# Editing a minibinder against a DUF1579 family protein

The starting design is a 63-residue minibinder that lays four strands and a loop against its target, a DUF1579 family protein from Alphaproteobacteria.

Target sequence: MFRSAAALAALALTAGAAHAQAPAASPCQGPEDRQMDFWVGDWDLEFDNPNGTVGRATNRITRDEFGDCVIAEHFEQTDIGYVGASWSVYDPQTGQWRQTWVDNAGTPFFLVGGPVEGQPHIFELRTTEPRGAQTPAMRRMIWEQVTEDSLVWRWQTEQADGSWADAWVRRYRRRG

Starting binder: GEEATLVGMIVIPDPDHNRVLVIWLVEIEPDDGSDPFYRITIWYFDFDDQAYTKVDEIDLPKN

Backbone model:
Amino acid sequence: MFRSAAALAALALTAGAAHAQAPAASPCQGPEDRQMDFWVGDWDLEFDNPNGTVGRATNRITRDEFGDCVIAEHFEQTDIGYVGASWSVYDPQTGQWRQTWVDNAGTPFFLVGGPVEGQPHIFELRTTEPRGAQTPAMRRMIWEQVTEDSLVWRWQTEQADGSWADAWVRRYRRRG
Amino acid sequence: GEEATLVGMIVIPDPDHNRVLVIWLVEIEPDDGSDPFYRITIWYFDFDDQAYTKVDEIDLPKN
């Protein structure tokens, strides 16, 4: 004489509480993250060739799919078959902007910098090590003379006396 | 100053030195009234330095 009791198991509804992460500030929302916004856009570039003619290139600067954290660059100078890309991000741990540059010549650069102290509207990135096969030297990018529709970009080489000489000057005009 | 008009361009890769050889053919119109001529200039563009270095220059008459 045996009793079978099918006990109805109590349904414990474990509502999986969606524990959203407590609202932290969204990443890359500080004022420093906006310091390169002047560069975002589609640009036509002009520069002086050493033969006395005007050279031309294009640069497309976007925020990429990583939200607002990364500024992506696609550069083209088709007359010499040169194409490059970069990603620039503000690093709050060091207080510096960091850029990684790569191109179809296999020429990577790593640069750090930010706004120039006491010189508003000048932005600077320096290579993290000397560059150049024949005469290694520190190099830097300078963005200056920034307006809504234009800027001047300089690639410069550090001289023995600590001054900087232009190697390349590109004039940006915002497209359209 | 004189006027320079680009006529042609040849780019020759030199990957062992991370550079290209750039050859420009330019027509020069002097501002002193002398006859126009061709100038061929030959440069390296060094990708590490991001700069041109001149190799040679040759002026040729158009005839």

The binder's W24, W43 and Y52 gather around P50 in one target loop, while its M9, V11 and F45 cover D79 and I80 in another. The binder loop between strands 3 and 4 offers D48 and D49 to target R131 and R139, and binder Q50 reaches target Y82 and W155. Every structure and binding outcome here is computed, not measured.

## W43Y

The binder bearing W43Y is predicted to engage the target more tightly than the starting design does. Either ring on strand 3 rests against target P50, but with tyrosine, binder T41 gains a hydrogen bond to target N51 and binder V26 moves over to target T53. The smaller ring may let its neighbours settle. This mutant becomes the parent, the design on which further edits are made.

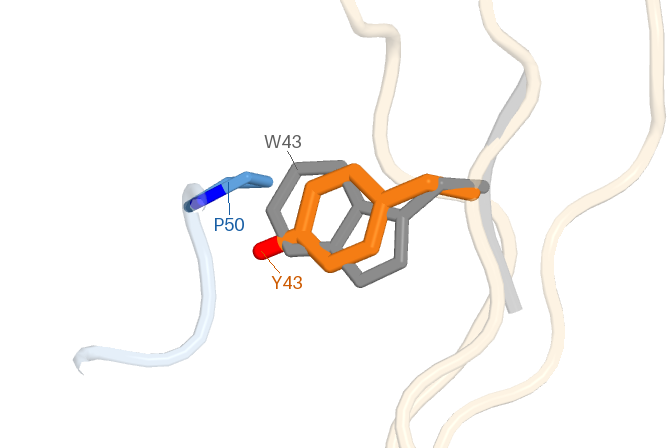
W43Y beside target P50, with the old side chain gray, the new one orange and target residues blue. In every panel, a dashed line is a polar contact in that particular model; the text counts only contacts that most of the models share.

## Q50W

For Q50W, the model gives improved binding. Tryptophan on strand 4 keeps the glutamine's hydrogen bond to target Y82 and contact with W155, and adds packing against target Y82, W101, F109, M141, W153 and W168. A broad ring probably suits this largely aromatic pocket better than a slim amide. The edit is carried forward.

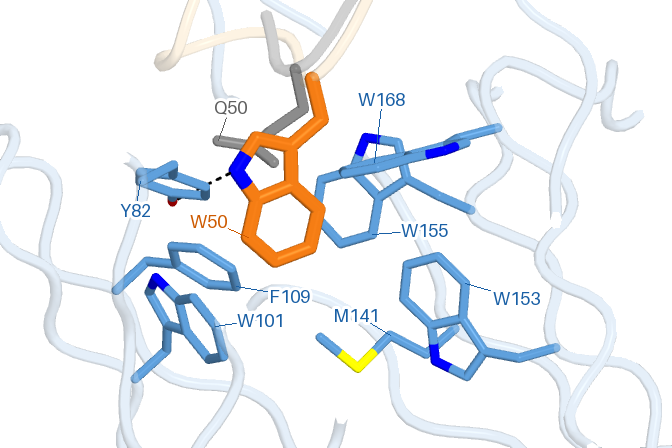
Q50W among target Y82, W101, F109, M141, W153, W155 and W168.

## M9Q

The predicted interaction suffers with M9Q. On strand 1, packing against target D79 gives way to a hydrogen bond with its backbone, and binder W50 loses its packing on target W168. That distant loss may matter more than the local exchange. The parent stays.

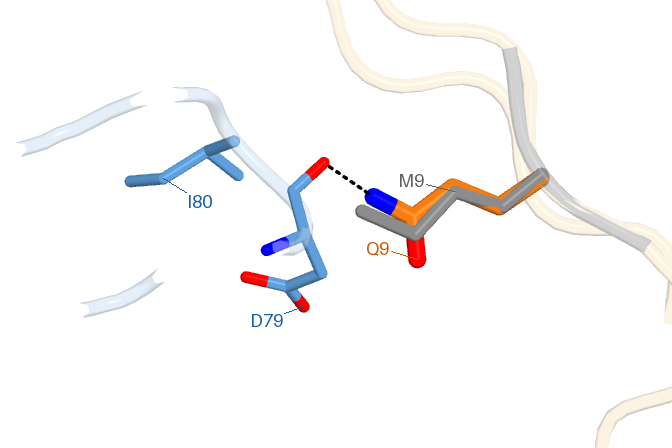
M9Q near target D79 and I80.

## W24F

W24F undermines the modelled interaction. Phenylalanine on strand 2 meets the same target residues, N49, P50 and N51, while binder A4 leaves target G52 and other contacts appear. The smaller ring may cover the loop less fully, though the contacts don't settle it. Tryptophan is retained.

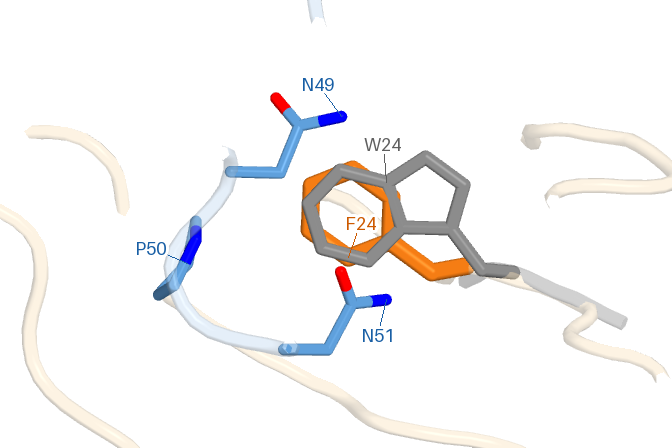
W24F with target N49, P50 and N51.

## D48E

In the D48E mutant, predicted recognition of the target is essentially intact. This loop residue exchanges a backbone hydrogen bond to target R131 for contact with G132. Its charge is conserved, and the extra length seems easily accommodated. The edit is not kept.

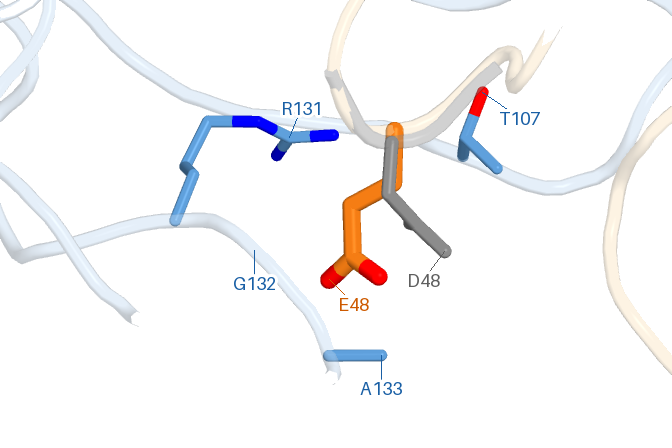
D48E near target T107, R131, G132 and A133.

## M9K

The M9K binder is expected to engage the target about as tightly as the parent does. Lysine still lies against target D79 and adds a salt bridge to it, whose reward may be offset by the cost of stripping water from both charges. The parent is unchanged.

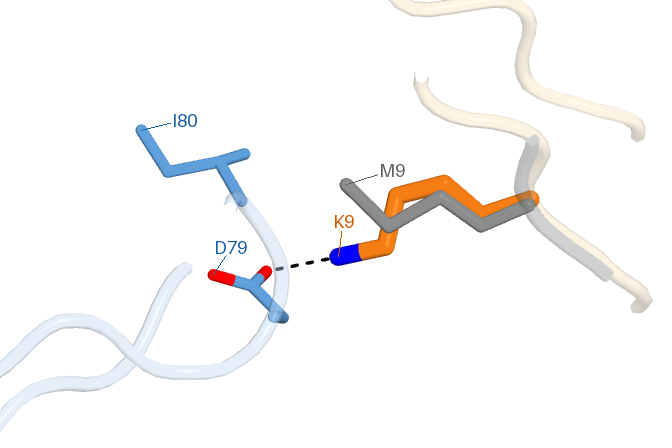
M9K beside target D79 and I80.

## D49R

For D49R, the model gives impaired binding. The backbone hydrogen bond to target W155 survives, but the salt bridge to target R139 goes. A bulky positive side chain is plausibly unwelcome beside that arginine. Aspartate stays.

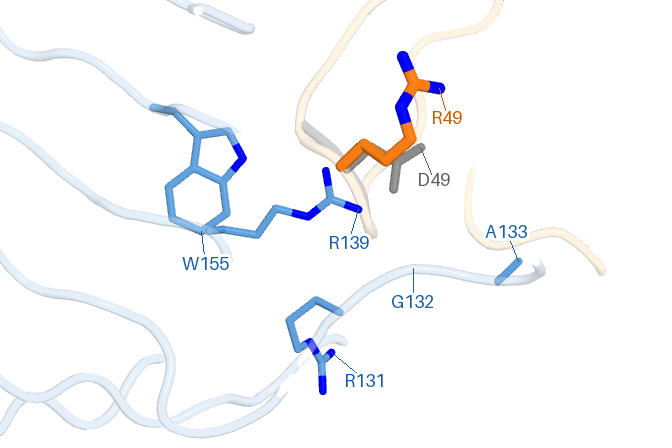
D49R with target R131, G132, A133, R139 and W155.

## L6E

The computed interaction benefits from L6E. Leucine on strand 1 only grazes target T53, whereas glutamate settles against it, perhaps a better partner for a small polar residue. Elsewhere, binder N18 gains a hydrogen bond to the backbone of target A105, and the acidic binder loop gains contact with target G132 and A133, while some contacts with target W155 and W168 go. The benefit need not be local, then. L6E joins the parent.

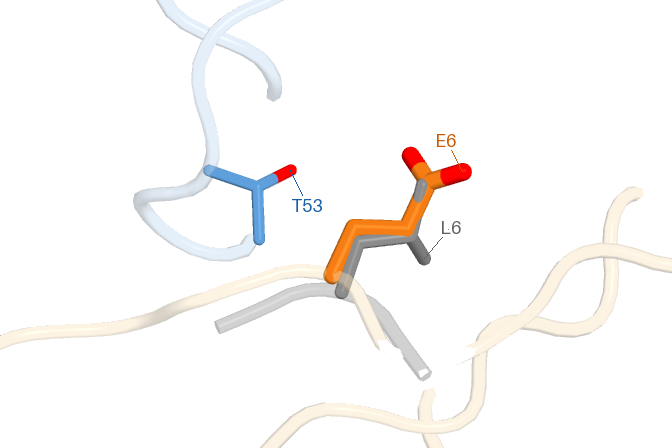
L6E beside target T53.

## M9F+F47Y+A51S

Together, M9F+F47Y+A51S weaken the predicted interaction. Binder F9 still meets target D79. Binder Y47 keeps the packing on target Y82 and A105 but lacks the backbone hydrogen bond to R131, and binder S51 loses alanine's marginal contact with target W168. No single edit can be blamed, and the set is dropped.

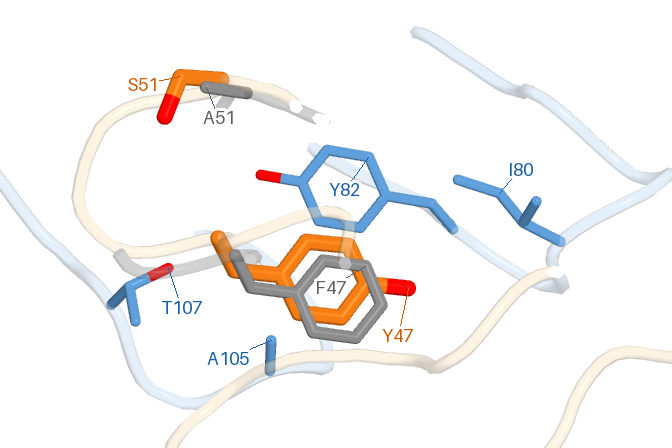
F47Y and A51S with target I80, Y82, A105 and T107.

## Y52I

In the Y52I mutant, predicted recognition is far poorer. The tyrosine on strand 4 spans target P50 and W168, linking a loop to the edge of the aromatic pocket. With isoleucine, the binder cannot be placed reliably, so there are no new contacts to read. A short, branched side chain presumably cannot bridge that gap. Tyrosine stays.

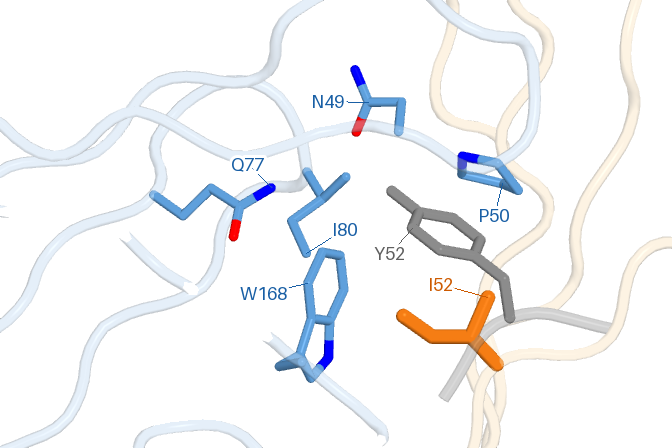
Y52I laid onto the parent's pose, with target N49, P50, Q77, I80 and W168.

## D49A

The binder bearing D49A is predicted to hold the target about as tightly as the parent does. Contacts with target G132 and A133 give way to a backbone hydrogen bond to W155, and binder D48 pairs with target R131. Aspartate remains in the parent but looks dispensable here, which suggests that the trouble with D49R lies in the arginine itself.

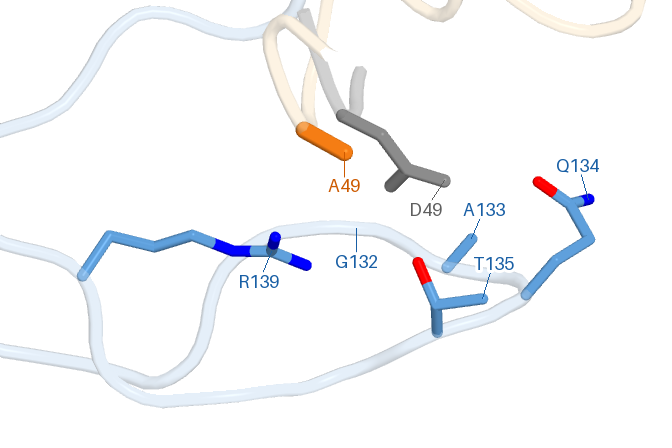
D49A near target G132, A133, Q134, T135 and R139.

## M9N

Modelled binding is essentially unaltered by M9N. The shorter asparagine hardly reaches target D79, while binder V20 picks up target I80, possibly in compensation. The edit is not adopted.

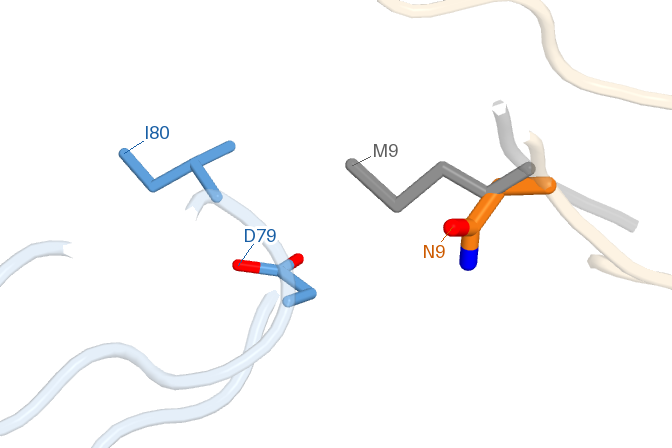
M9N with target D79 and I80.

## M9Q on the parent carrying L6E

The predicted interaction is largely unaffected by M9Q in this background. Glutamine now both lies against target D79 and hydrogen-bonds to it, while binder Y52 loses contact with target W168. The same edit is unfavourable without L6E, so its effect appears to depend on context. The parent stands.

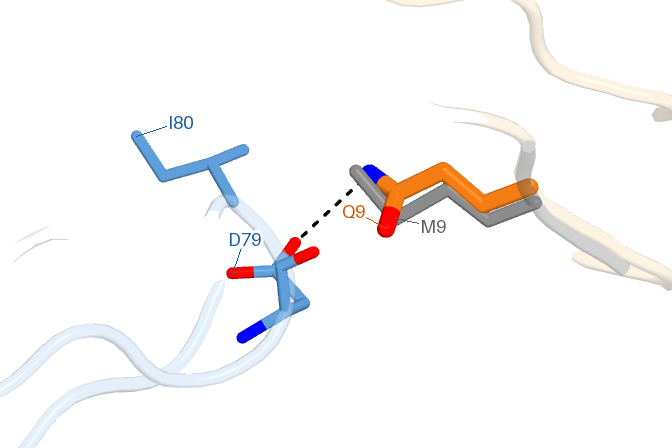
M9Q beside target D79 and I80.

## T41I

T41I severely undermines the computed interaction. Isoleucine on strand 3 still touches target N51 but has no hydroxyl to bond with it, and binder E6 and V26 both come away from target T53. The threonine's hydrogen bond probably holds this stretch of target in register, though the added bulk may also hurt. Threonine stays.

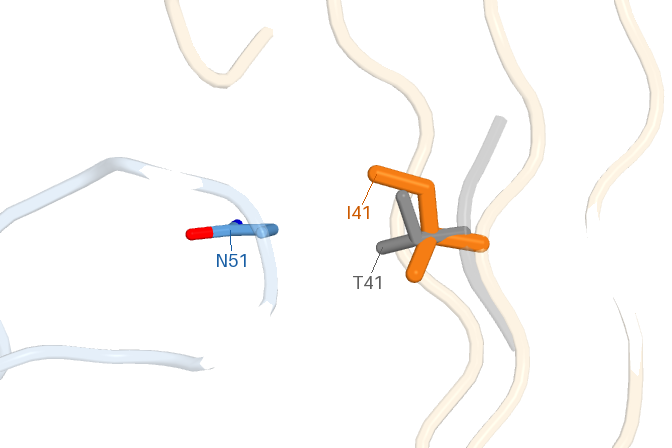
T41I beside target N51.

## V11G

In the V11G mutant, predicted recognition is about the same. Removing this strand 1 side chain ends its contact with target I80, but binder V20 takes up that residue, which may explain the tolerance. The edit is not kept.

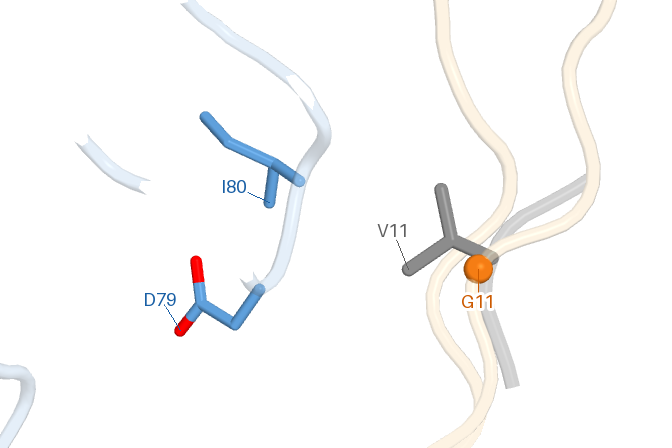
V11G near target D79 and I80.

## M9Q+V11T+F47Y

The binder bearing M9Q+V11T+F47Y is predicted to engage the target more tightly than the parent does. Binder Q9 hydrogen-bonds to target D79, and binder T11 leaves target I80 to binder V20. In the binder loop, Y47 keeps its ring against target Y82 and A105, trading a backbone hydrogen bond to target R131 for a bond to the backbone of target I80.

It is tempting to credit the tyrosine hydroxyl, but F47Y is never tested alone and also appears in the earlier, unfavourable triple. All three edits are carried forward.

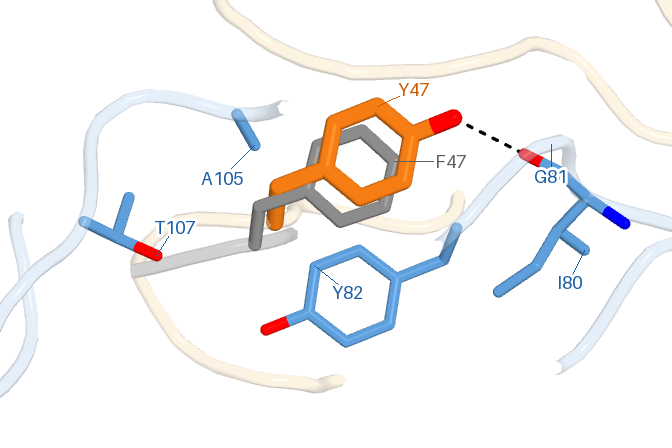
F47Y with target I80, G81, Y82, A105 and T107.

## E6D

For E6D, the model gives essentially unaltered binding. Aspartate meets target T53 just as glutamate does, so the acid's length seems to matter little. Glutamate stays.

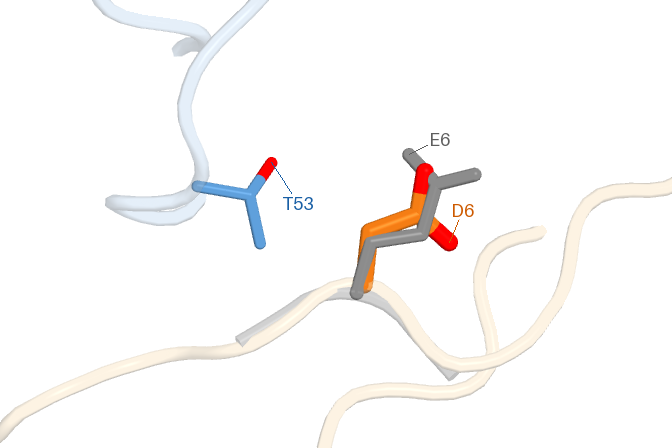
E6D beside target T53.

## W50Y

The modelled interaction is about the same with W50Y. Tyrosine gives up target W101, F109 and W155 and the hydrogen bond to Y82. It still lies against target Y82, now packs with target W168 and R170, and hydrogen-bonds to that arginine. A different aromatic ring apparently finds comparable partners. The parent keeps tryptophan.

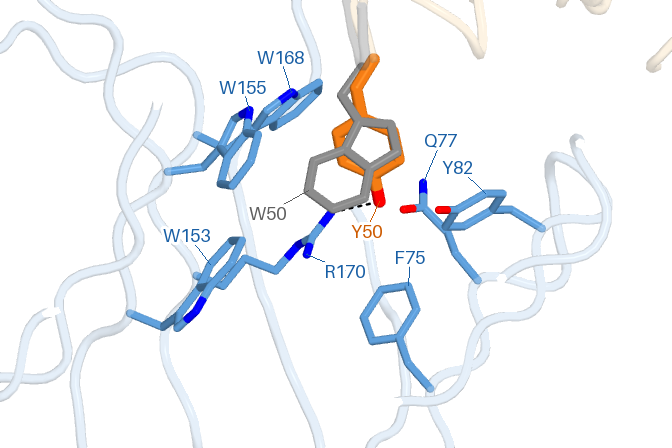
W50Y among target F75, Q77, Y82, W153, W155, W168 and R170.

## The final design and what the target wants

The best design carries L6E+M9Q+V11T+W43Y+F47Y+Q50W. It has a confidently modelled interface and is predicted to bind far better than the start.

Final binder: GEEATEVGQITIPDPDHNRVLVIWLVEIEPDDGSDPFYRITIYYFDYDDWAYTKVDEIDLPKN

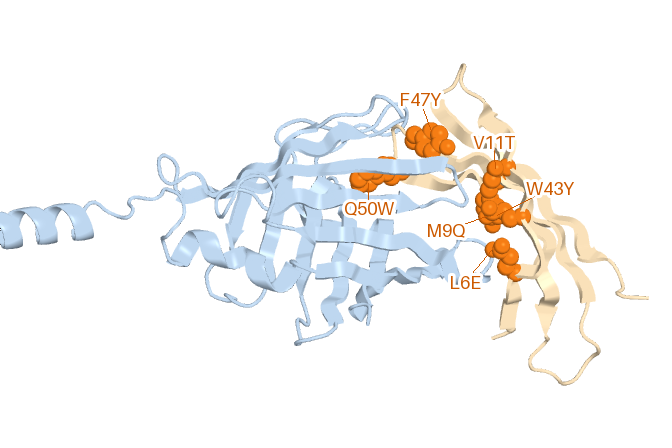
The final complex, with the target pale blue, the binder pale orange and side chains that differ from the start as orange spheres.

The predictions favour a binder that holds both the target loop around P50 and the aromatic pocket around target Y82 and W155. The most sensitive binder positions tested are 52, where tyrosine bridges the two, and 41, where threonine hydrogen-bonds to target N51. Along the loop, they prefer tryptophan to phenylalanine at binder position 24 but tyrosine to tryptophan at 43, so ring size has to be judged site by site. The pocket wants an aromatic side chain at binder position 50, either tryptophan or tyrosine.

Elsewhere on the binder, the predictions favour an acid of either length at 6, and Q9, T11 and Y47 as a set. Positions 9, 11 and 48 tolerate some change, and an added salt bridge or hydrogen bond at 9 brings no predicted gain alone. They argue against isoleucine at binder positions 41 and 52, and against arginine at binder position 49, close to target R139.